# Mutations in a minibinder against a Cucurbitaceae S-protein homolog

The target was an S-protein homolog from Cucurbitaceae.

Target sequence: MASNNGKIKSQETGPELPKPHEPLVTFHKFNIRIYNELQMYLLDSHCYSKDDDLGTKVLYPNDEQSWSFRGNWLGTTNFHCKLEWENGYLEFDAFSNDVKFLTNFCAKSSCCWSARQDGVYLTNQNGQVVFNQNWEMIRT

Starting binder: NPWTREERRAHLERNIAKARDYLRQFREALEETKAQLAAGIGDPEGHRDTIEFFEEVIRENEALLAGLLRQLAAV

The predicted pose of the binder on its target:
Amino acid sequence: MASNNGKIKSQETGPELPKPHEPLVTFHKFNIRIYNELQMYLLDSHCYSKDDDLGTKVLYPNDEQSWSFRGNWLGTTNFHCKLEWENGYLEFDAFSNDVKFLTNFCAKSSCCWSARQDGVYLTNQNGQVVFNQNWEMIRT
Amino acid sequence: NPWTREERRAHLERNIAKARDYLRQFREALEETKAQLAAGIGDPEGHRDTIEFFEEVIRENEALLAGLLRQLAAV
């Protein structure tokens, strides 16, 4: 066999393969968007994963927060978000490696969430913004 | 690499199994979307975008799986 077998270095010609001791990753790059559609209310957004804490962001009406990352297979890459505004609070996973979530809601490699006064919405693979879940009530 | 040969093999086998299951699920989703497009169900442009996304993820993970299989053979 020619020394070119060592030069094949699969590492150079395709997606970089994980080393044997590293977790398996998908290499696919995703973007998450949190959009404030509350009309006239500010939205506090705090999103984080095991490795990244994005801090608390204050989103004005019609503003958005977005960020990108590469997912992994082991479910260790999740982004958890805490959203809060004058009349609502919610904690949820804005990203996970669940295939049904990815195939239904992260088409074009983007997972798009919208905060509306009657709940939190998510854009599906057809571009439709669909209801996902209710706000939790803030006690008065 | 501080891993024993046995540890490397077991690690590779676990990841290969996970990669195969991930691919199976994406391939099933792809096939379903193609059938909907062919049947005229739903939004055809949305389906084409979704098919492109599934194919890209599948291609990336097929390359990863092939690499893992080569590493396993070399253990």

All structures and binding outcomes described here were predicted by computation rather than measured.

## Trial 1

With Ala19Arg/Asp49Asn/Glu56Asp in place, the binder was predicted to bind worse than the starting design, which remained the reference. The variant could not be placed reliably on the target. In the reference, Asp49 and Glu56 on helix 2 had respectively formed a salt bridge with target Lys108 and rested against target His28. Neutralizing one and shortening the other may have weakened both contacts, while arginine on helix 1 added bulk near target Trp73.

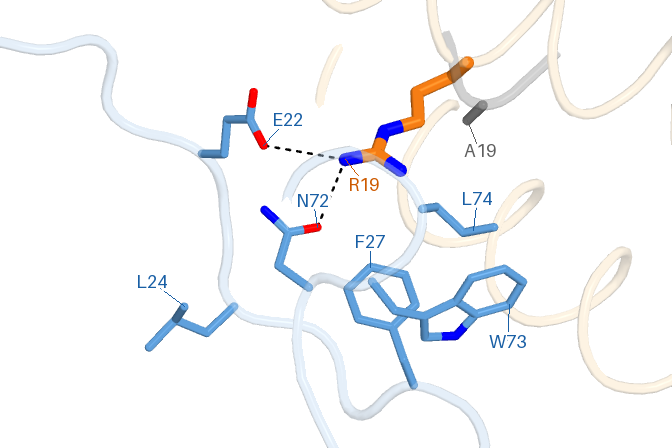
Ala19Arg, with the old side chain in gray, the new one in orange, and target residues including Trp73 and Leu74 in blue. In every panel, a dashed line is a polar contact in that particular model; the description keeps to bonds found in a majority of the models.

## Trial 2

Per the model, Gln25Met/Thr50His/Asn61Ser probably lowered affinity, and the reference stood. Binder Gln25 had lain against target Val99, Asn61 against target Trp73, and Thr50 just within reach of target Thr103, Ala107 and Gln125. Histidine may have been too large for that last site, but no dependable complex emerged to show it.

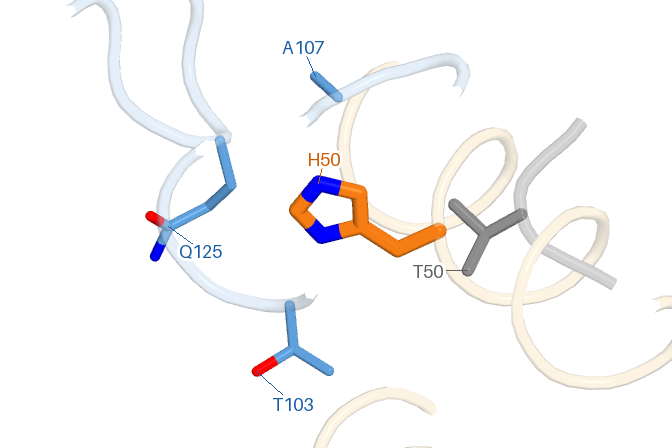
Thr50His beside target Thr103, Ala107 and Gln125.

## Trial 3

The change was Gly67Gln, and the predicted hold on the target was tighter. Glycine had made no lasting contact from this end of helix 2, whereas glutamine reached target Leu24. The binder also shifted, gaining hydrogen bonds from its Lys18 and Thr50 to the backbones of target Leu74 and Gln125, respectively, and from its Glu60 to target Trp73. Glutamine favors helices more than glycine does, so it may have steadied the helix as well as extending the interface. This variant became the reference.

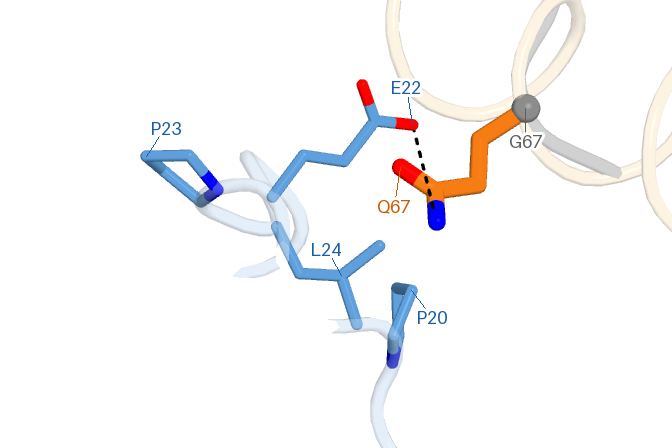
Gly67Gln near target Pro23 and Leu24, with the old binder superimposed on the new pose.

## Trial 4

Carrying Tyr22Phe/His47Ala/Val57Met, the binder was expected to bind worse, and the mutations were dropped. Binder Phe22 still met target Trp73 and Val99 but lacked the hydroxyl for tyrosine's hydrogen bond to the Trp73 backbone. Binder Ala47 gave up a marginal contact with target Asn126. Binder Met57 kept valine's partners, yet neighboring Phe53 lost target His28, possibly through crowding.

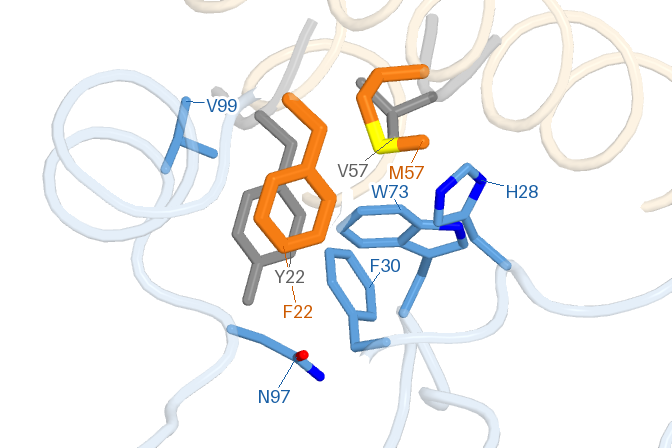
Tyr22Phe/Val57Met with target His28, Trp73 and Val99.

## Trial 5

According to the model, Phe54Asn/Glu60Leu/Gln67Asn probably reduced affinity, leaving the reference unchanged. Leucine could not replace binder Glu60's hydrogen bonds to target His28 and Trp73, and the shorter Asn67 no longer reached target Leu24. Binder Asn54 traded packing for a hydrogen bond at target Thr103. The binder moved, and the contacts it gained elsewhere apparently did not compensate.

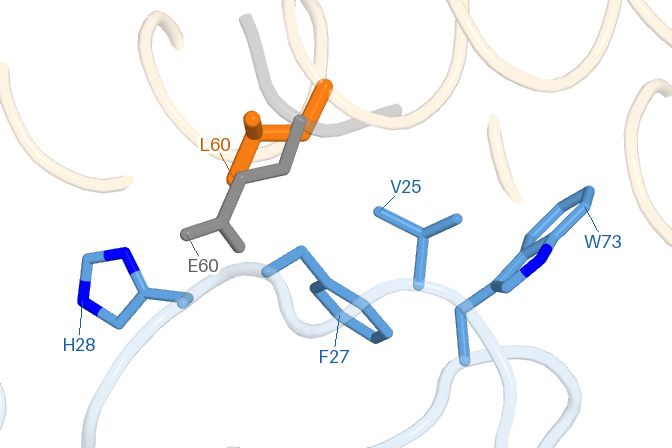
Glu60Leu among target Val25, Phe27, His28 and Trp73.

## Trial 6

The mutation was Asn61His, and the computed hold was far looser, so the reference stood. Binder Asn61 had only grazed target Trp73, yet its replacement left no credible bound arrangement. So light a contact did not explain the loss, although there may have been too little room for a ring.

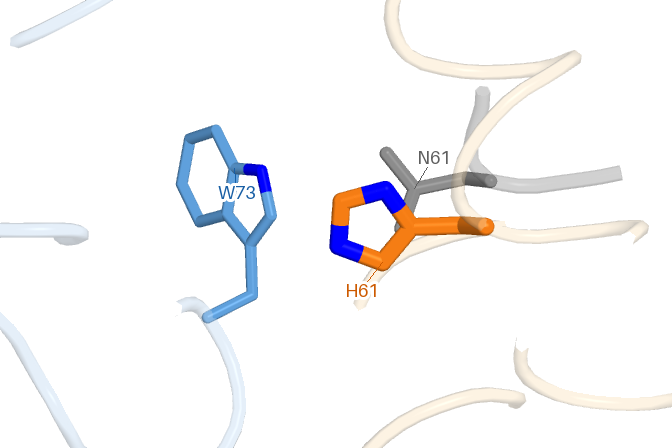
Asn61His next to target Trp73.

## Trial 7

With Phe26Leu/Thr50Val/Gln71Glu in place, the binder was predicted to bind better and became the reference. Binder Val50 lost threonine's hydrogen bond but stayed against target Ala107 and Gln125, suggesting that a small nonpolar group sufficed. Binder Leu26 retained little of phenylalanine's packing, and Glu71 lay near the like charge of target Glu22. The benefit may have come from a shift that brought binder Tyr22, Asp43 and Phe53 against target Asn97, Asn126 and Leu102, respectively, although other contacts lapsed. No single mutation could be credited.

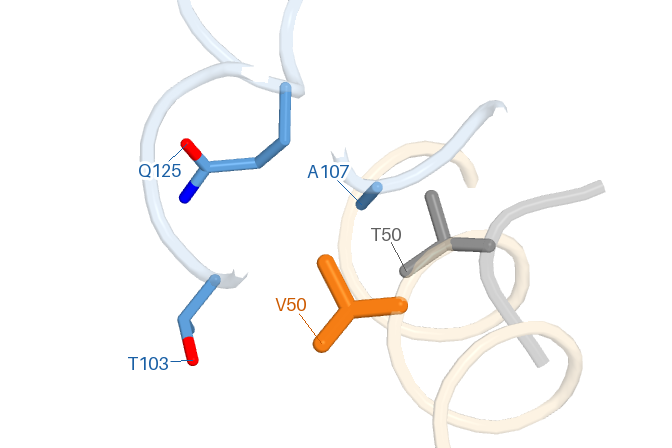
Thr50Val beside target Thr103, Ala107 and Gln125.

## Trial 8

Per the model, Tyr22Trp/Asp43Gln/Glu71His probably left affinity about the same, and the reference was kept. Binder Trp22 reached target Leu102 but surrendered contact with target Trp73 and a hydrogen bond to the target Asn97 backbone. Binder Gln43 still met target Asn126, and His71 removed the like charge near target Glu22. Gains and losses, here and elsewhere, seemed to cancel.

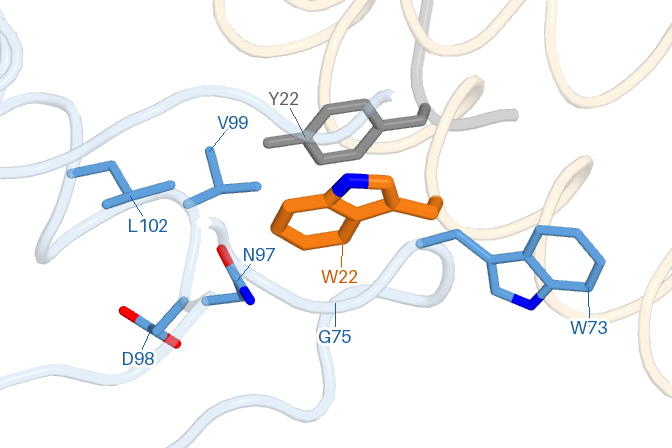
Tyr22Trp with target Trp73, Asn97, Val99 and Leu102.

## Trial 9

The change was Trp3Tyr/Val57Leu/Asn61Ser; the modelled hold was much looser, and the variant was set aside. Binder Tyr3 lost tryptophan's contact with target Lys19. Whereas binder Val57 had sat against target Trp73, leucine only brushed target His28 and Leu102. Binder Ser61 still touched Trp73, but Glu60's hydrogen bond to it disappeared, as did binder Leu68's contact with target Leu74. Helix 2 may have fitted this hydrophobic patch less well.

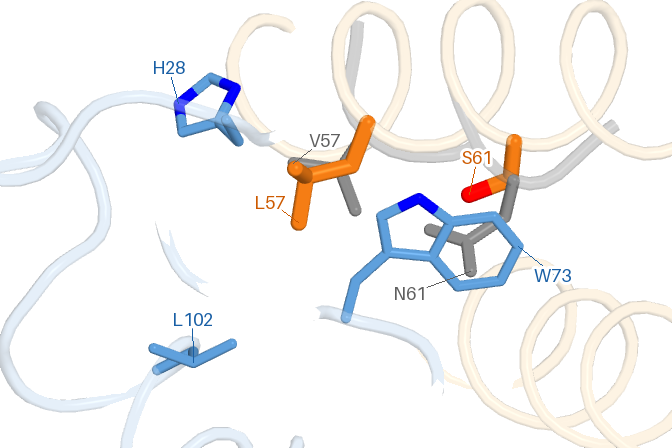
Val57Leu/Asn61Ser near target His28, Trp73 and Leu102.

## Trial 10

Bearing Ala29Asp/Phe53Val/Arg70Phe, the binder was expected to bind far worse, and the reference stood. Its position on the target became uncertain. Binder Phe53 had nestled among target His28, Phe30, Leu102 and Ala107, a pocket that valine was probably too small to fill. Binder Asp29 also introduced charge near target Val99, while Arg70 had had no regular partner to lose.

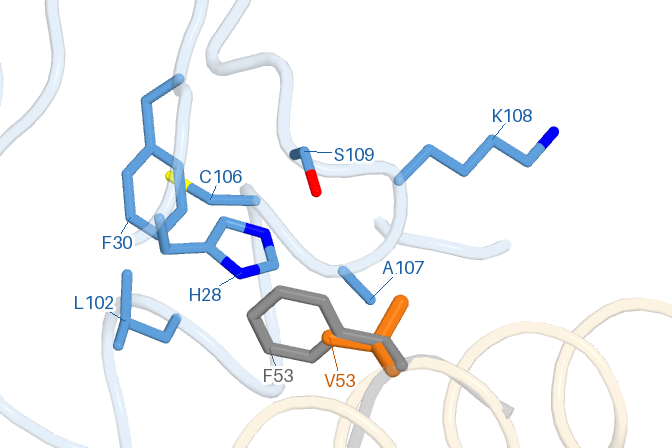
Phe53Val overlaid on the earlier design's pose, among target His28, Phe30, Leu102 and Ala107.

## Trial 11

By the model's estimate, Tyr22Lys/Leu26Phe/Phe54His probably boosted affinity, and this variant became the reference. Binder Lys22 preserved the hydrogen bond to the target Asn97 backbone without tyrosine's ring, while the restored Phe26 covered target Trp73 and Val99. Binder His54 left target Val99 but both touched and hydrogen-bonded to target Thr103. Helix 1 may have benefited from dividing polar and nonpolar tasks between positions 22 and 26, though the contributions were not separated.

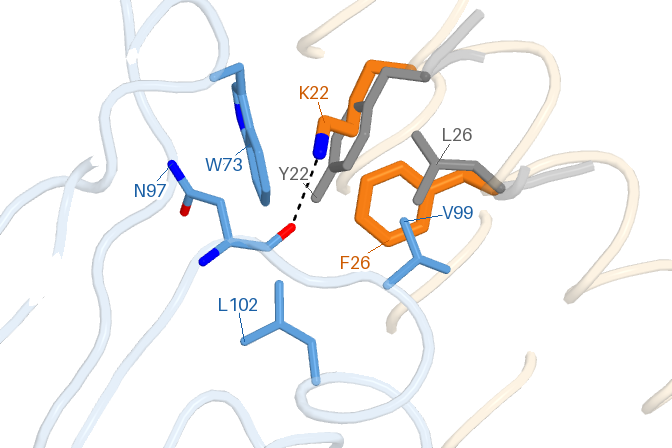
Tyr22Lys/Leu26Phe with target Trp73, Asn97 and Val99.

## Trial 12

The mutation was Phe53His; the predicted hold was far looser, so phenylalanine stayed. Histidine formed hydrogen bonds to target His28 and Ser109 but abandoned target Phe30, Leu102 and Ala107. Because nothing else was mutated, the loss traced to binder position 53. The new bonds apparently could not repay the lost hydrophobic packing and the cost of stripping water from a polar ring.

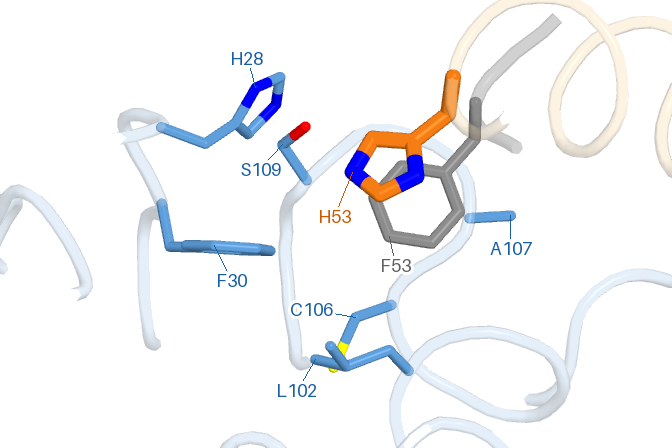
Phe53His among target His28, Phe30, Leu102 and Ser109.

## Trial 13

With Asp49Met/Phe53Trp/Asn61Phe in place, the binder was computed to bind worse, and the reference was retained. Binder Met49 touched target Lys108 but could not form the salt bridge, while Phe61 remained against target Trp73. Binder Trp53 exchanged target His28 and Phe30 for Lys108 and Ser109, hydrogen-bonding to the latter. Binder Glu56 and Val57 also lost target His28, suggesting that the larger rings disturbed the seating of helix 2.

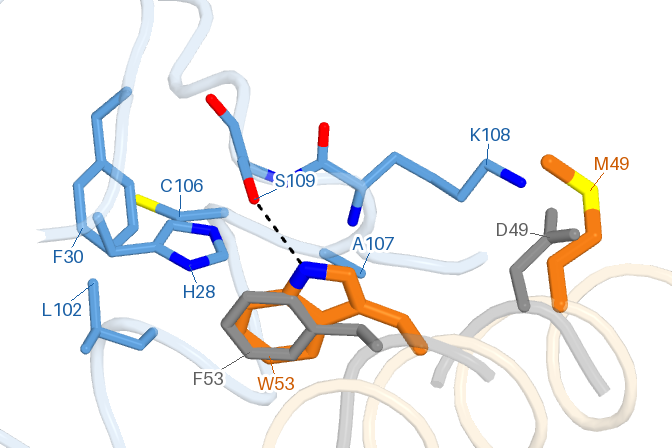
Asp49Met/Phe53Trp with target His28, Phe30, Lys108 and Ser109.

## Trial 14

Per the model, Phe26Met/Val57Met/Glu71Leu probably lowered affinity sharply, and none of the mutations was kept. Both binder methionines lost target Trp73, with Met57 reaching target Phe30 instead. The binder repositioned, its Leu71 now meeting Trp73, and its Lys18 lost the hydrogen bond to the target Leu74 backbone. Flexible methionines may have located the helices less precisely than a ring and a branched side chain had.

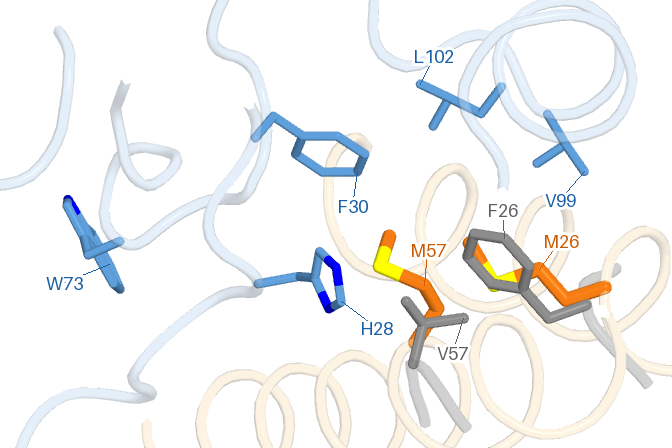
Phe26Met/Val57Met near target His28, Phe30, Trp73 and Val99.

## Trial 15

The change was Asp43Ser, and the predicted hold was neither appreciably tighter nor looser, so the reference stood. Serine lay against target Asn126 as aspartate had, suggesting that this position in the binder's loop needed no charge.

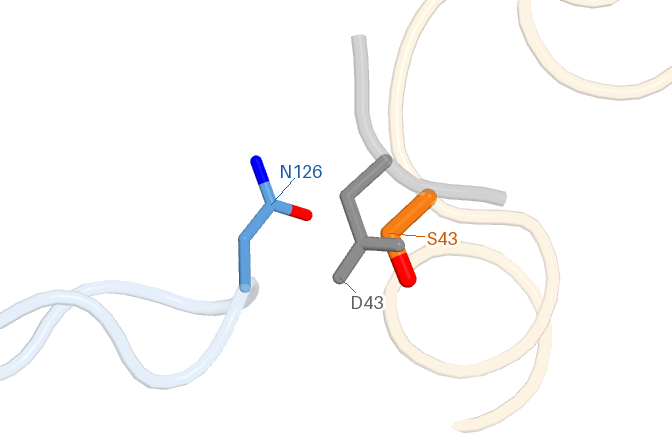
Asp43Ser next to target Asn126.

## Trial 16

Carrying Phe26Met/Phe53Met/Glu60Thr, the binder was predicted to bind far worse and did not replace the reference. Binder Met26 lost target Trp73, and Met53 kept target Phe30 and Leu102 but lost His28 and Ala107. Binder Thr60 seemed too short for glutamate's hydrogen bond to target His28, and binder Lys18 again released the target Leu74 backbone. The damage was probably spread across both helices.

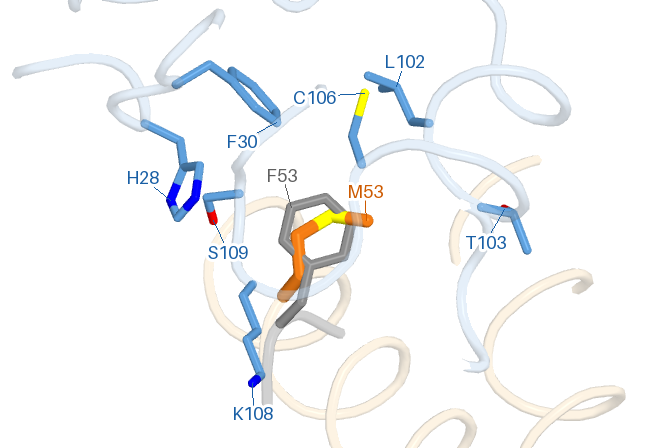
Phe53Met among target His28, Phe30, Leu102 and Ser109.

## What the predictions favored

The best design came from trial 11 and was predicted to bind far better than the start. It carried Tyr22Lys/Thr50Val/Phe54His/Gly67Gln/Gln71Glu.

Final binder: NPWTREERRAHLERNIAKARDKLRQFREALEETKAQLAAGIGDPEGHRDVIEFHEEVIRENEALLAQLLRELAAV

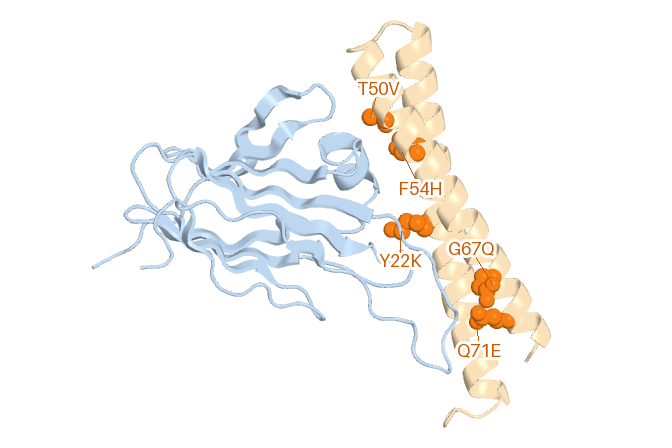
The final complex, with the target in pale blue, the binder in pale orange, and side chains that differ from the start as orange spheres.

The predictions favored a hydrophobic center, with binder Phe53 in the pocket formed by target His28, Phe30, Leu102 and Ala107. Around it, binder Phe26, Val57 and Asn61 met target Trp73, Val50 met target Ala107 and Gln125, and Leu64 and Leu68 covered target Leu74.

At the margins, the favored design matched polar side chains to specific partners: binder Asp49 to target Lys108, Glu60 to target His28, His54 to target Thr103, and Lys18 and Lys22 to the target backbone. Glutamine was preferred to glycine at binder position 67, although its contact with target Leu24 did not persist, and position 43 tolerated other polar residues.

The clearest mutations to avoid were Phe53His and Asn61His, each very costly alone in the predictions. Other replacements at these binder positions, larger residues at 57, methionine at 26, and removal of the acid at 49 or 60 were also disfavored, though only ever tested alongside other mutations.